# Nanobody binding to Xanthomonadaceae shikimate kinase

Target sequence: MAESIVVYGPMASGKSLNAEAICQAYGLKRVVELDERLQRKGEDWQLSQNDVVMLTNDQALAERTAQRMRVKTVAITEARLRVGAAWRALR

Starting nanobody (numbered sequentially, as is the target): QVQLVESGGGPVEAGGSLRLSCAASGRTSGLFLMAWFRQAPGKEREFLSVLNWRTGRTSIADSVKGRFTMSRDPAKITVYLQMNGLKPEDTAVYYCAASSVYYVFSEINEEKFGDWGQGTQVTVSS

The two are predicted to dock like this:
Amino acid sequence: MAESIVVYGPMASGKSLNAEAICQAYGLKRVVELDERLQRKGEDWQLSQNDVVMLTNDQALAERTAQRMRVKTVAITEARLRVGAAWRALR
Amino acid sequence: QVQLVESGGGPVEAGGSLRLSCAASGRTSGLFLMAWFRQAPGKEREFLSVLNWRTGRTSIADSVKGRFTMSRDPAKITVYLQMNGLKPEDTAVYYCAASSVYYVFSEINEEKFGDWGQGTQVTVSS
């Protein structure tokens, strides 16, 4: 079990395309997109202090969410460095 | 909600091949994972494969690895299950499922998916 993070960066920064790679690089288990919080039967949209990458375009939302959940924010540029060679550009 | 429609099932002789299709429609902008499951009569629903819709990466269950492959056509918002070397024990209803939440592939089970198709019957005769 690993501490959740809130990753923020502008649209088209590669957050969505690289969500899996970020999840793997931080040893986390699932990804929730804060800007696209869809409620669906049988899906786990609940935020947690553990095992979740939370993604948003909005740094202020990232900071508020991280404070409430007592987890860290990560800028997309830092996440990209952590992912390293596995990082994929939009095609 | 995402609507899912499976097609391509039917009768097939043992050793034969089928390709199943699952077309997604509705609110597809949040689509993250798509998966194939199957359920034979009297058995629990079995995971077969999962695809990360955003990257195209897939994983296939060990029980069918080497015989089944999953792929997608992004333009048609459709995933496929190519089934080769079919056996009578592959007889089942095959279901397509979708999730707007990403899970690492090792955590995938039927509870991770909120949208389901109605299923398509595959019947493999000996």

All structures and binding outcomes here are computed predictions, and none has been measured.

## CDR3 and the target's Lys29–Val31 stretch

Y102F+V104I improves predicted binding. Binder Phe102 gives up the tyrosine's hydrogen bond to target Glu20, but still packs against Glu20, Cys23 and Val31 and pairs with the Val31 backbone. Binder Ile104, like valine, lies against target Lys29 and bonds to its backbone. Better nonpolar packing may be the reason, though neither mutation is tested alone. This mutant becomes the reference, the best design so far and the base for further mutations.

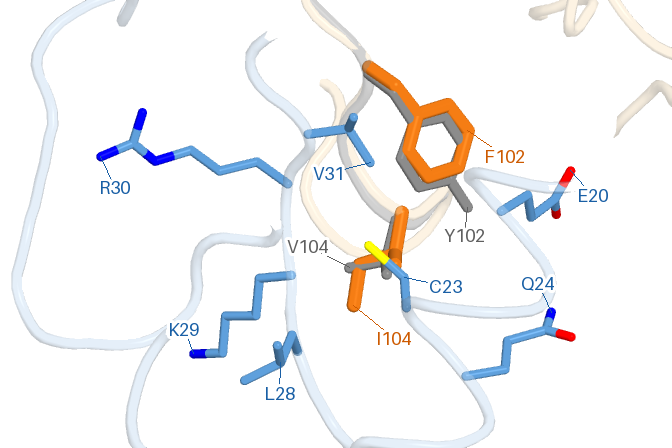
Y102F+V104I near target Glu20, Cys23, Lys29 and Val31, with old side chains gray, new ones orange and target residues blue. Throughout, dashed lines are the polar contacts of just the one model drawn; the text follows the consensus of the predictions, so the two can differ.

I104E+E111H+K112Y is far less likely to bind, by the model, and has no reliable pose. Binder Glu111 and Lys112 only graze the target around Gly42 in the reference, so losing Ile104's nonpolar contact with target Lys29 is the more obvious suspect.

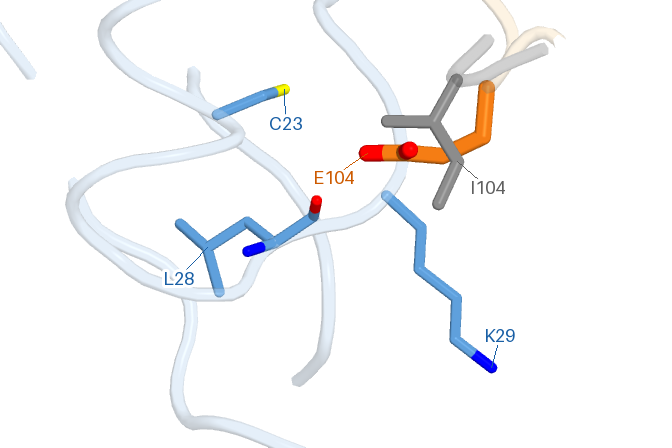
I104E laid onto the reference pose, with target Cys23, Leu28 and Lys29.

With G30H+Y103K+I104E, predicted affinity is much lower, and the model cannot place the nanobody with confidence. Binder Gly30 hardly meets target Glu36, but Tyr103 rests on target Arg30 and Asp44, and a lysine there could be repelled by the arginine. Glu104 is also shared with the previous mutant.

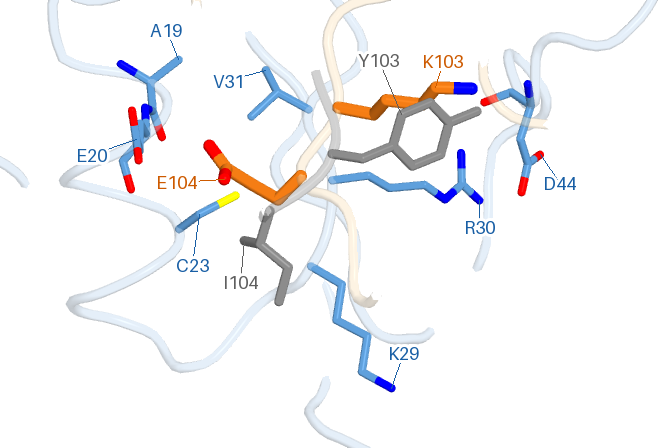
I104E+Y103K laid onto the reference pose, with target Lys29, Arg30 and Asp44.

V101F+E111K reduces predicted binding. Binder Phe101 reaches target Arg40 and Asp44 as well as Trp45, on which valine packed, while Lys111 loses a faint contact with target Gly42. Binder Ser100 loses its hydrogen bonding to target Glu43, and Tyr103 trades its bond to the Asp44 backbone for one to the side chain. The bulky ring may gain contact at its neighbors' expense.

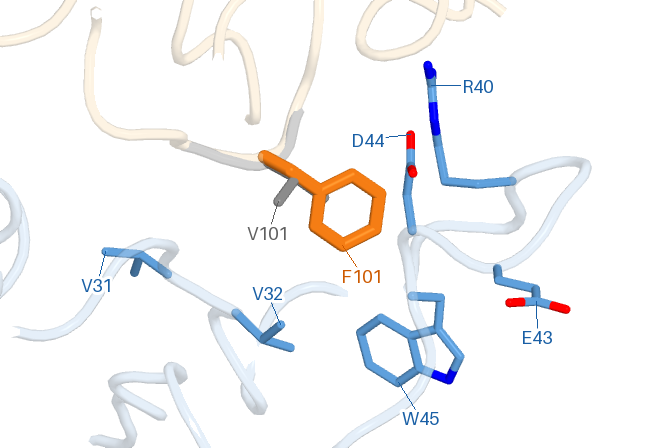
V101F with target Arg40, Glu43, Asp44 and Trp45.

## CDR2, CDR3 and the target's Glu20 helix

Predicted binding drops sharply for T55V+S99L, which has no dependable pose. In the reference, binder Thr55 packs on target Arg88 and bonds to it through its own backbone, and binder Ser99 brushes target Glu43. Both mutations replace a hydroxyl with hydrocarbon near charged groups, which may be unfavorable.

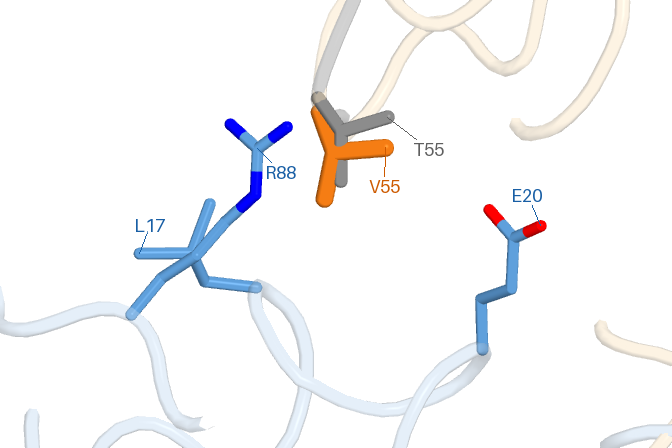
T55V laid onto the reference pose, with target Leu17, Glu20 and Arg88.

F102Y+E107D leaves predicted binding essentially unchanged. Binder Tyr102 regains the hydrogen bond to target Glu20, while the shorter Asp107 loses glutamate's salt bridge and scarcely reaches target Lys29. These effects may cancel, or both may be small. The reference stays as it is.

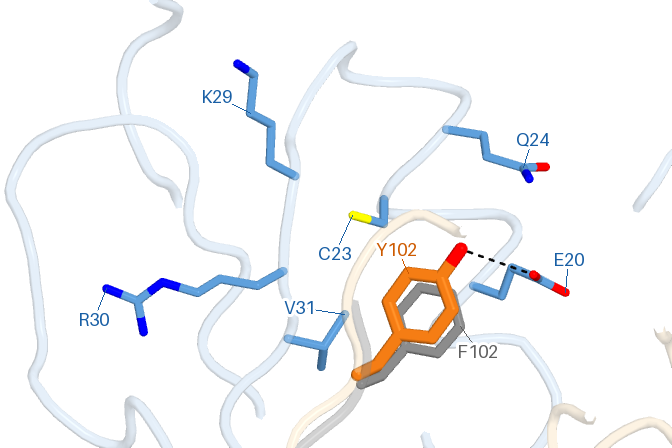
F102Y with target Glu20, Cys23 and Val31.

G30R+I104E has a much lower predicted affinity. Binder Arg30 adds a salt bridge to target Glu36 and packs on Leu38 and Trp45. Binder Glu104 keeps the Lys29 contacts and bonds to target Gln24, but brings its charge close to target Glu20. That repulsion could explain why all the Glu104 mutants so far fare badly, although each carries other mutations.

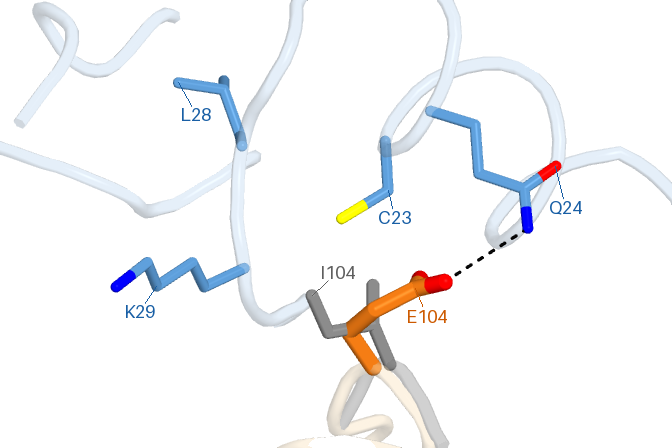
I104E with target Cys23, Gln24, Leu28 and Lys29.

By the model, R57L+F102L+Y103R is much less likely to bind, and no convincing pose emerges. Leu57 cannot make binder Arg57's salt bridge to target Glu20. The mutant also removes the CDR3 rings that cover target Cys23, Val31 and Arg30, so the blame cannot be narrowed.

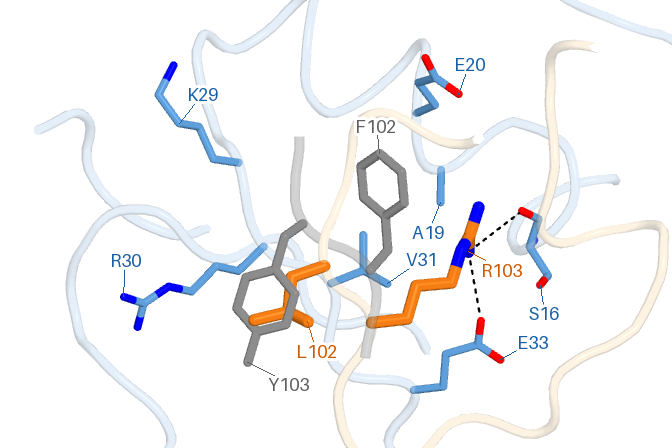
F102L+Y103R with target Glu20, Arg30 and Val31.

## The CDR3 base and the interface edges

F113K+D115R greatly reduces predicted binding and leaves the pose uncertain. Binder Phe113 only skims target Gly42 and Glu43, and binder Asp115 sits near the like-charged Glu43, so positive charge might seem suitable. The contacts do not explain the result; these residues may support the loop's shape.

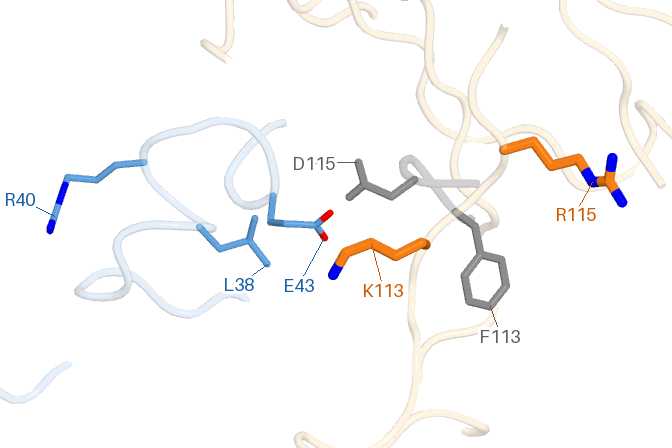
F113K+D115R with target Leu38, Arg40 and Glu43.

For R57E+Y103N, predicted affinity is far lower, with no trustworthy pose. A negative charge replaces the binder arginine that pairs with target Glu20, and asparagine offers less surface than tyrosine to target Arg30 and Asp44. Either could be costly.

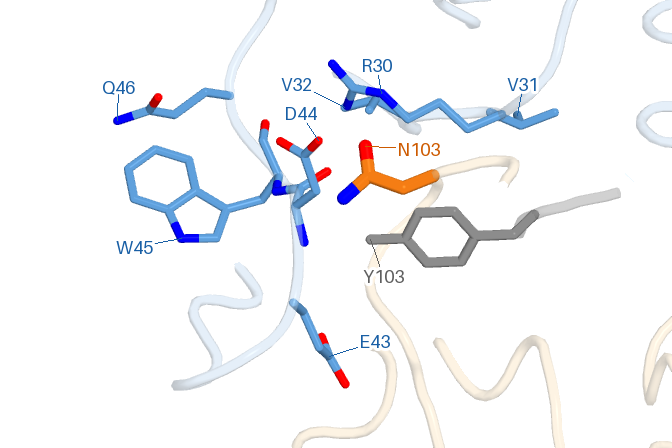
Y103N laid onto the reference pose, with target Arg30, Asp44 and Trp45.

F32L+F113L+G114P is far less likely to bind, by the model. Binder Phe32 in CDR1 packs on target Ala19, Val31 and Glu33, whereas Leu32 makes no lasting contact. Binder positions 113 and 114 lose their light contacts around target Glu43. Binder Phe102 also slips off target Cys23, which Ile104 now touches, and Arg57 stops packing on target Glu20. The smaller side chain may loosen the core, or proline may distort CDR3.

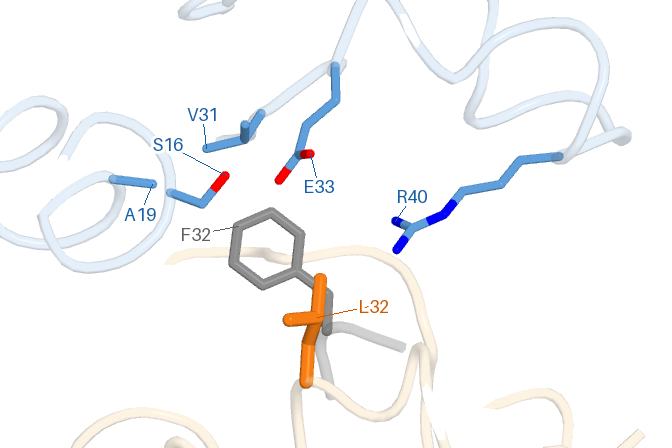
F32L with target Ala19, Val31 and Glu33.

Predicted binding is improved by T55S+V101I+N109S. Binder Ser55 keeps the backbone bond to target Arg88 without threonine's packing. Binder Ile101 leaves target Trp45 and lightly touches Arg30, Val31 and Val32, while Ser100 loses its backbone bond to target Glu43. Binder position 109 has no stable contact before or after. The contacts do not account for the gain, but all three mutations enter the reference.

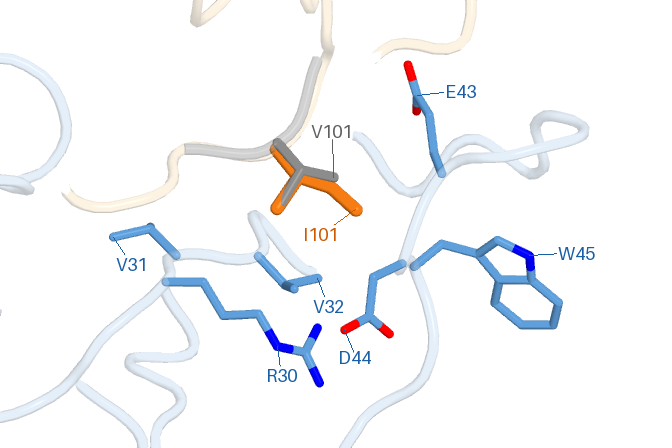
V101I with target Arg30, Val31, Val32 and Trp45.

## The target's Ser16 loop and the CDR3 core

R54K+S100T lowers predicted affinity considerably. Binder Lys54 still packs on target Ser16, but lacks arginine's hydrogen bond to it and salt bridge to Glu33. Binder Thr100 loses serine's packing on target Leu38 and only grazes Arg40 and Glu43. Elsewhere, binder Ser29 gains a bond to target Glu36 and Arg57 stops packing on target Glu20. This mutant alone cannot show which mutation is responsible.

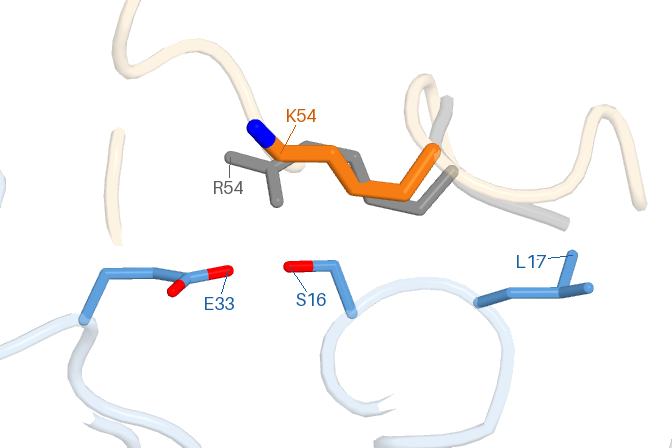
R54K with target Ser16, Leu17 and Glu33.

I101V+F102W is less likely to bind, by the model. The pose shifts, with binder Trp102 keeping target Val31 but leaving Glu20 and Cys23 for Ser16, Ala19 and Glu33. Binder Phe32 loses its packing on that same patch, so the larger ring appears to displace it. Binder Val101, like isoleucine, makes only slight contact.

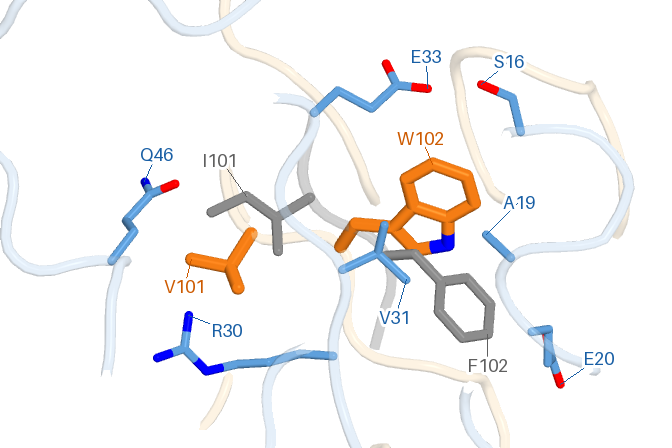
F102W+I101V with target Ser16, Ala19, Val31 and Glu33.

With S99D+S100G+F102Y, predicted binding is greatly reduced and the pose is unresolved. Binder Tyr102 is tolerated in earlier designs, which points toward the serines. Gly100 removes the side chain that lies on target Leu38 and may loosen the loop. Asp99 adds charge at a binder position with no regular target contact.

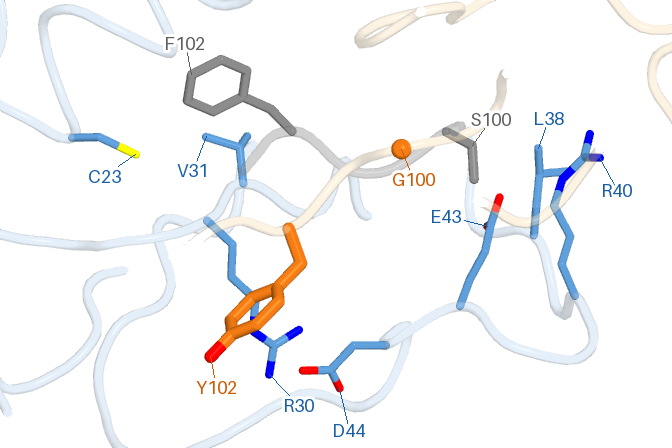
F102Y+S100G laid onto the reference pose, with target Cys23, Val31 and Leu38.

Predicted affinity is much lower for S99D+F102L, which the model cannot dock reliably. Leucine lacks the flat ring that binder Phe102 sets against target Glu20, Cys23 and Val31. However, Asp99 recurs from the previous mutant and could be enough by itself.

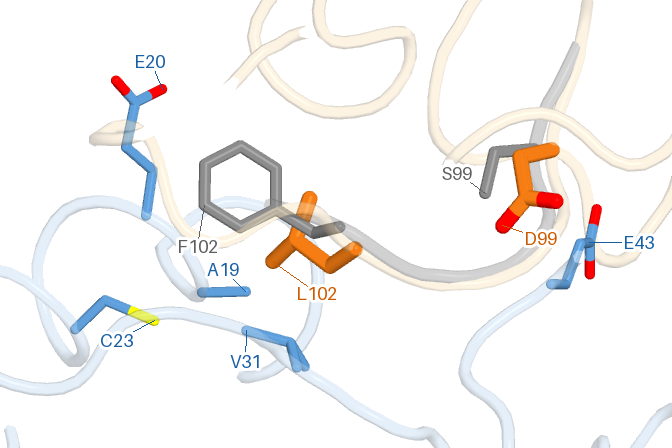
F102L+S99D laid onto the reference pose, with target Glu20, Cys23, Val31 and Glu43.

F32M+S55D+F102V cuts predicted binding steeply and gives no credible pose. Both binder rings that meet at target Val31 are removed, probably leaving that patch poorly covered. The contribution of Asp55, at the binder position that bonds to target Arg88, cannot be separated.

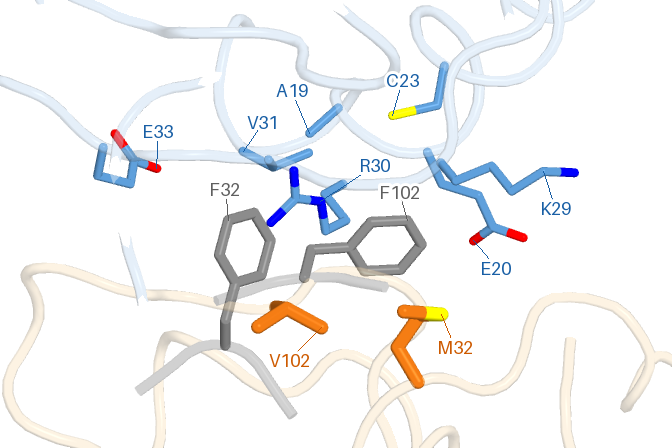
F102V+F32M with target Ala19, Cys23, Val31 and Glu33.

R54K+G114D is more likely to bind, by the model. Binder Lys54 again keeps only the packing on target Ser16, and binder Ser29 again bonds to target Glu36. Binder position 114 has no steady contact as glycine or aspartate, so the source of the gain is unclear. Lys54 is evidently tolerated, which suggests that Thr100 drives the loss in R54K+S100T. Both mutations join the reference.

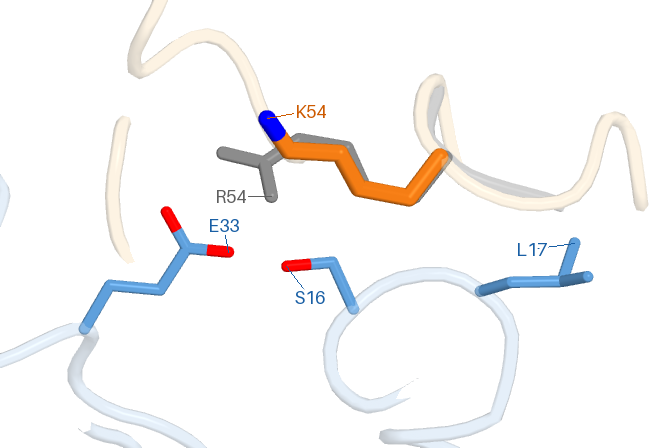
R54K with target Ser16, Leu17 and Glu33.

S100N+I101L+I104V has a far lower predicted affinity. Binder Ser100 hydrogen-bonds to target Arg40 in the current reference, whereas Asn100 only brushes Arg40 and Leu38. Binder Leu101 packs on target Val32 and Trp45, where isoleucine packs on Trp45 and Gln46. Binder Val104 keeps the Lys29 contacts. Replacing Ser100 is a plausible cause, since every mutant that does so fares badly.

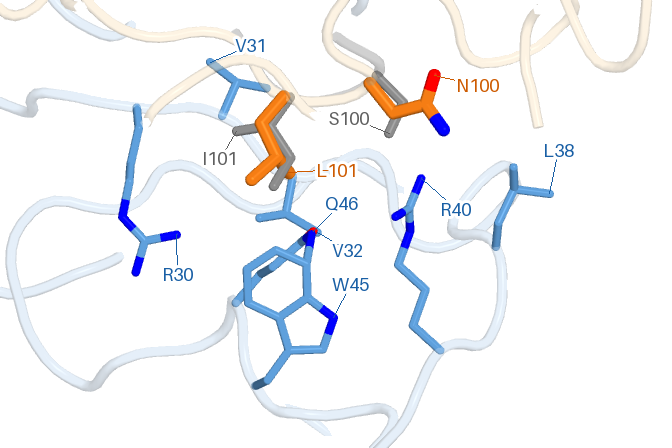
I101L+S100N with target Val32, Leu38, Arg40, Trp45 and Gln46.

## The overall interface

The best design is the last reference, carrying R54K+T55S+V101I+Y102F+V104I+N109S+G114D. Its predicted binding is greatly improved over the start, and its modelled interface is confident.

Final sequence: QVQLVESGGGPVEAGGSLRLSCAASGRTSGLFLMAWFRQAPGKEREFLSVLNWKSGRTSIADSVKGRFTMSRDPAKITVYLQMNGLKPEDTAVYYCAASSIFYIFSEISEEKFDDWGQGTQVTVSS

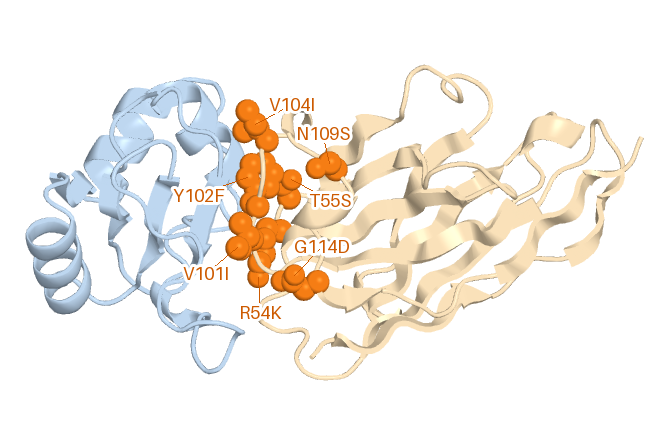
The final complex, with the target pale blue, the binder pale orange and side chains that differ from the start as orange spheres.

The predictions favor a CDR3 that pairs its backbone with target Lys29 and Val31 through binder positions 104 and 102. They favor phenylalanine or tyrosine at 102, against target Glu20 and Cys23, and a branched nonpolar residue such as isoleucine at 104. Binder Phe32 covers target Ala19, Val31 and Glu33, and binder Tyr103 lies on target Arg30. Beside them, the model prefers the small, polar Ser100 near target Arg40 and a medium-sized Ile101 near Trp45.

Around this core, the favored design meets target Glu20 with binder Arg57 and Asn52, and target Lys29 with Glu107, though that last salt bridge appears dispensable. Binder position 54 accepts arginine or lysine against target Ser16, and position 55 accepts serine or threonine at target Arg88.

The predictions disfavor glutamate at binder position 104, oversized rings at 101 or 102, and loss of the aromatics at 32, 102 or 103. They also disfavor replacing binder Arg57, Ser99, Ser100 or Phe113. Every mutant combines several mutations, so these preferences are inferred from patterns and not from isolated tests.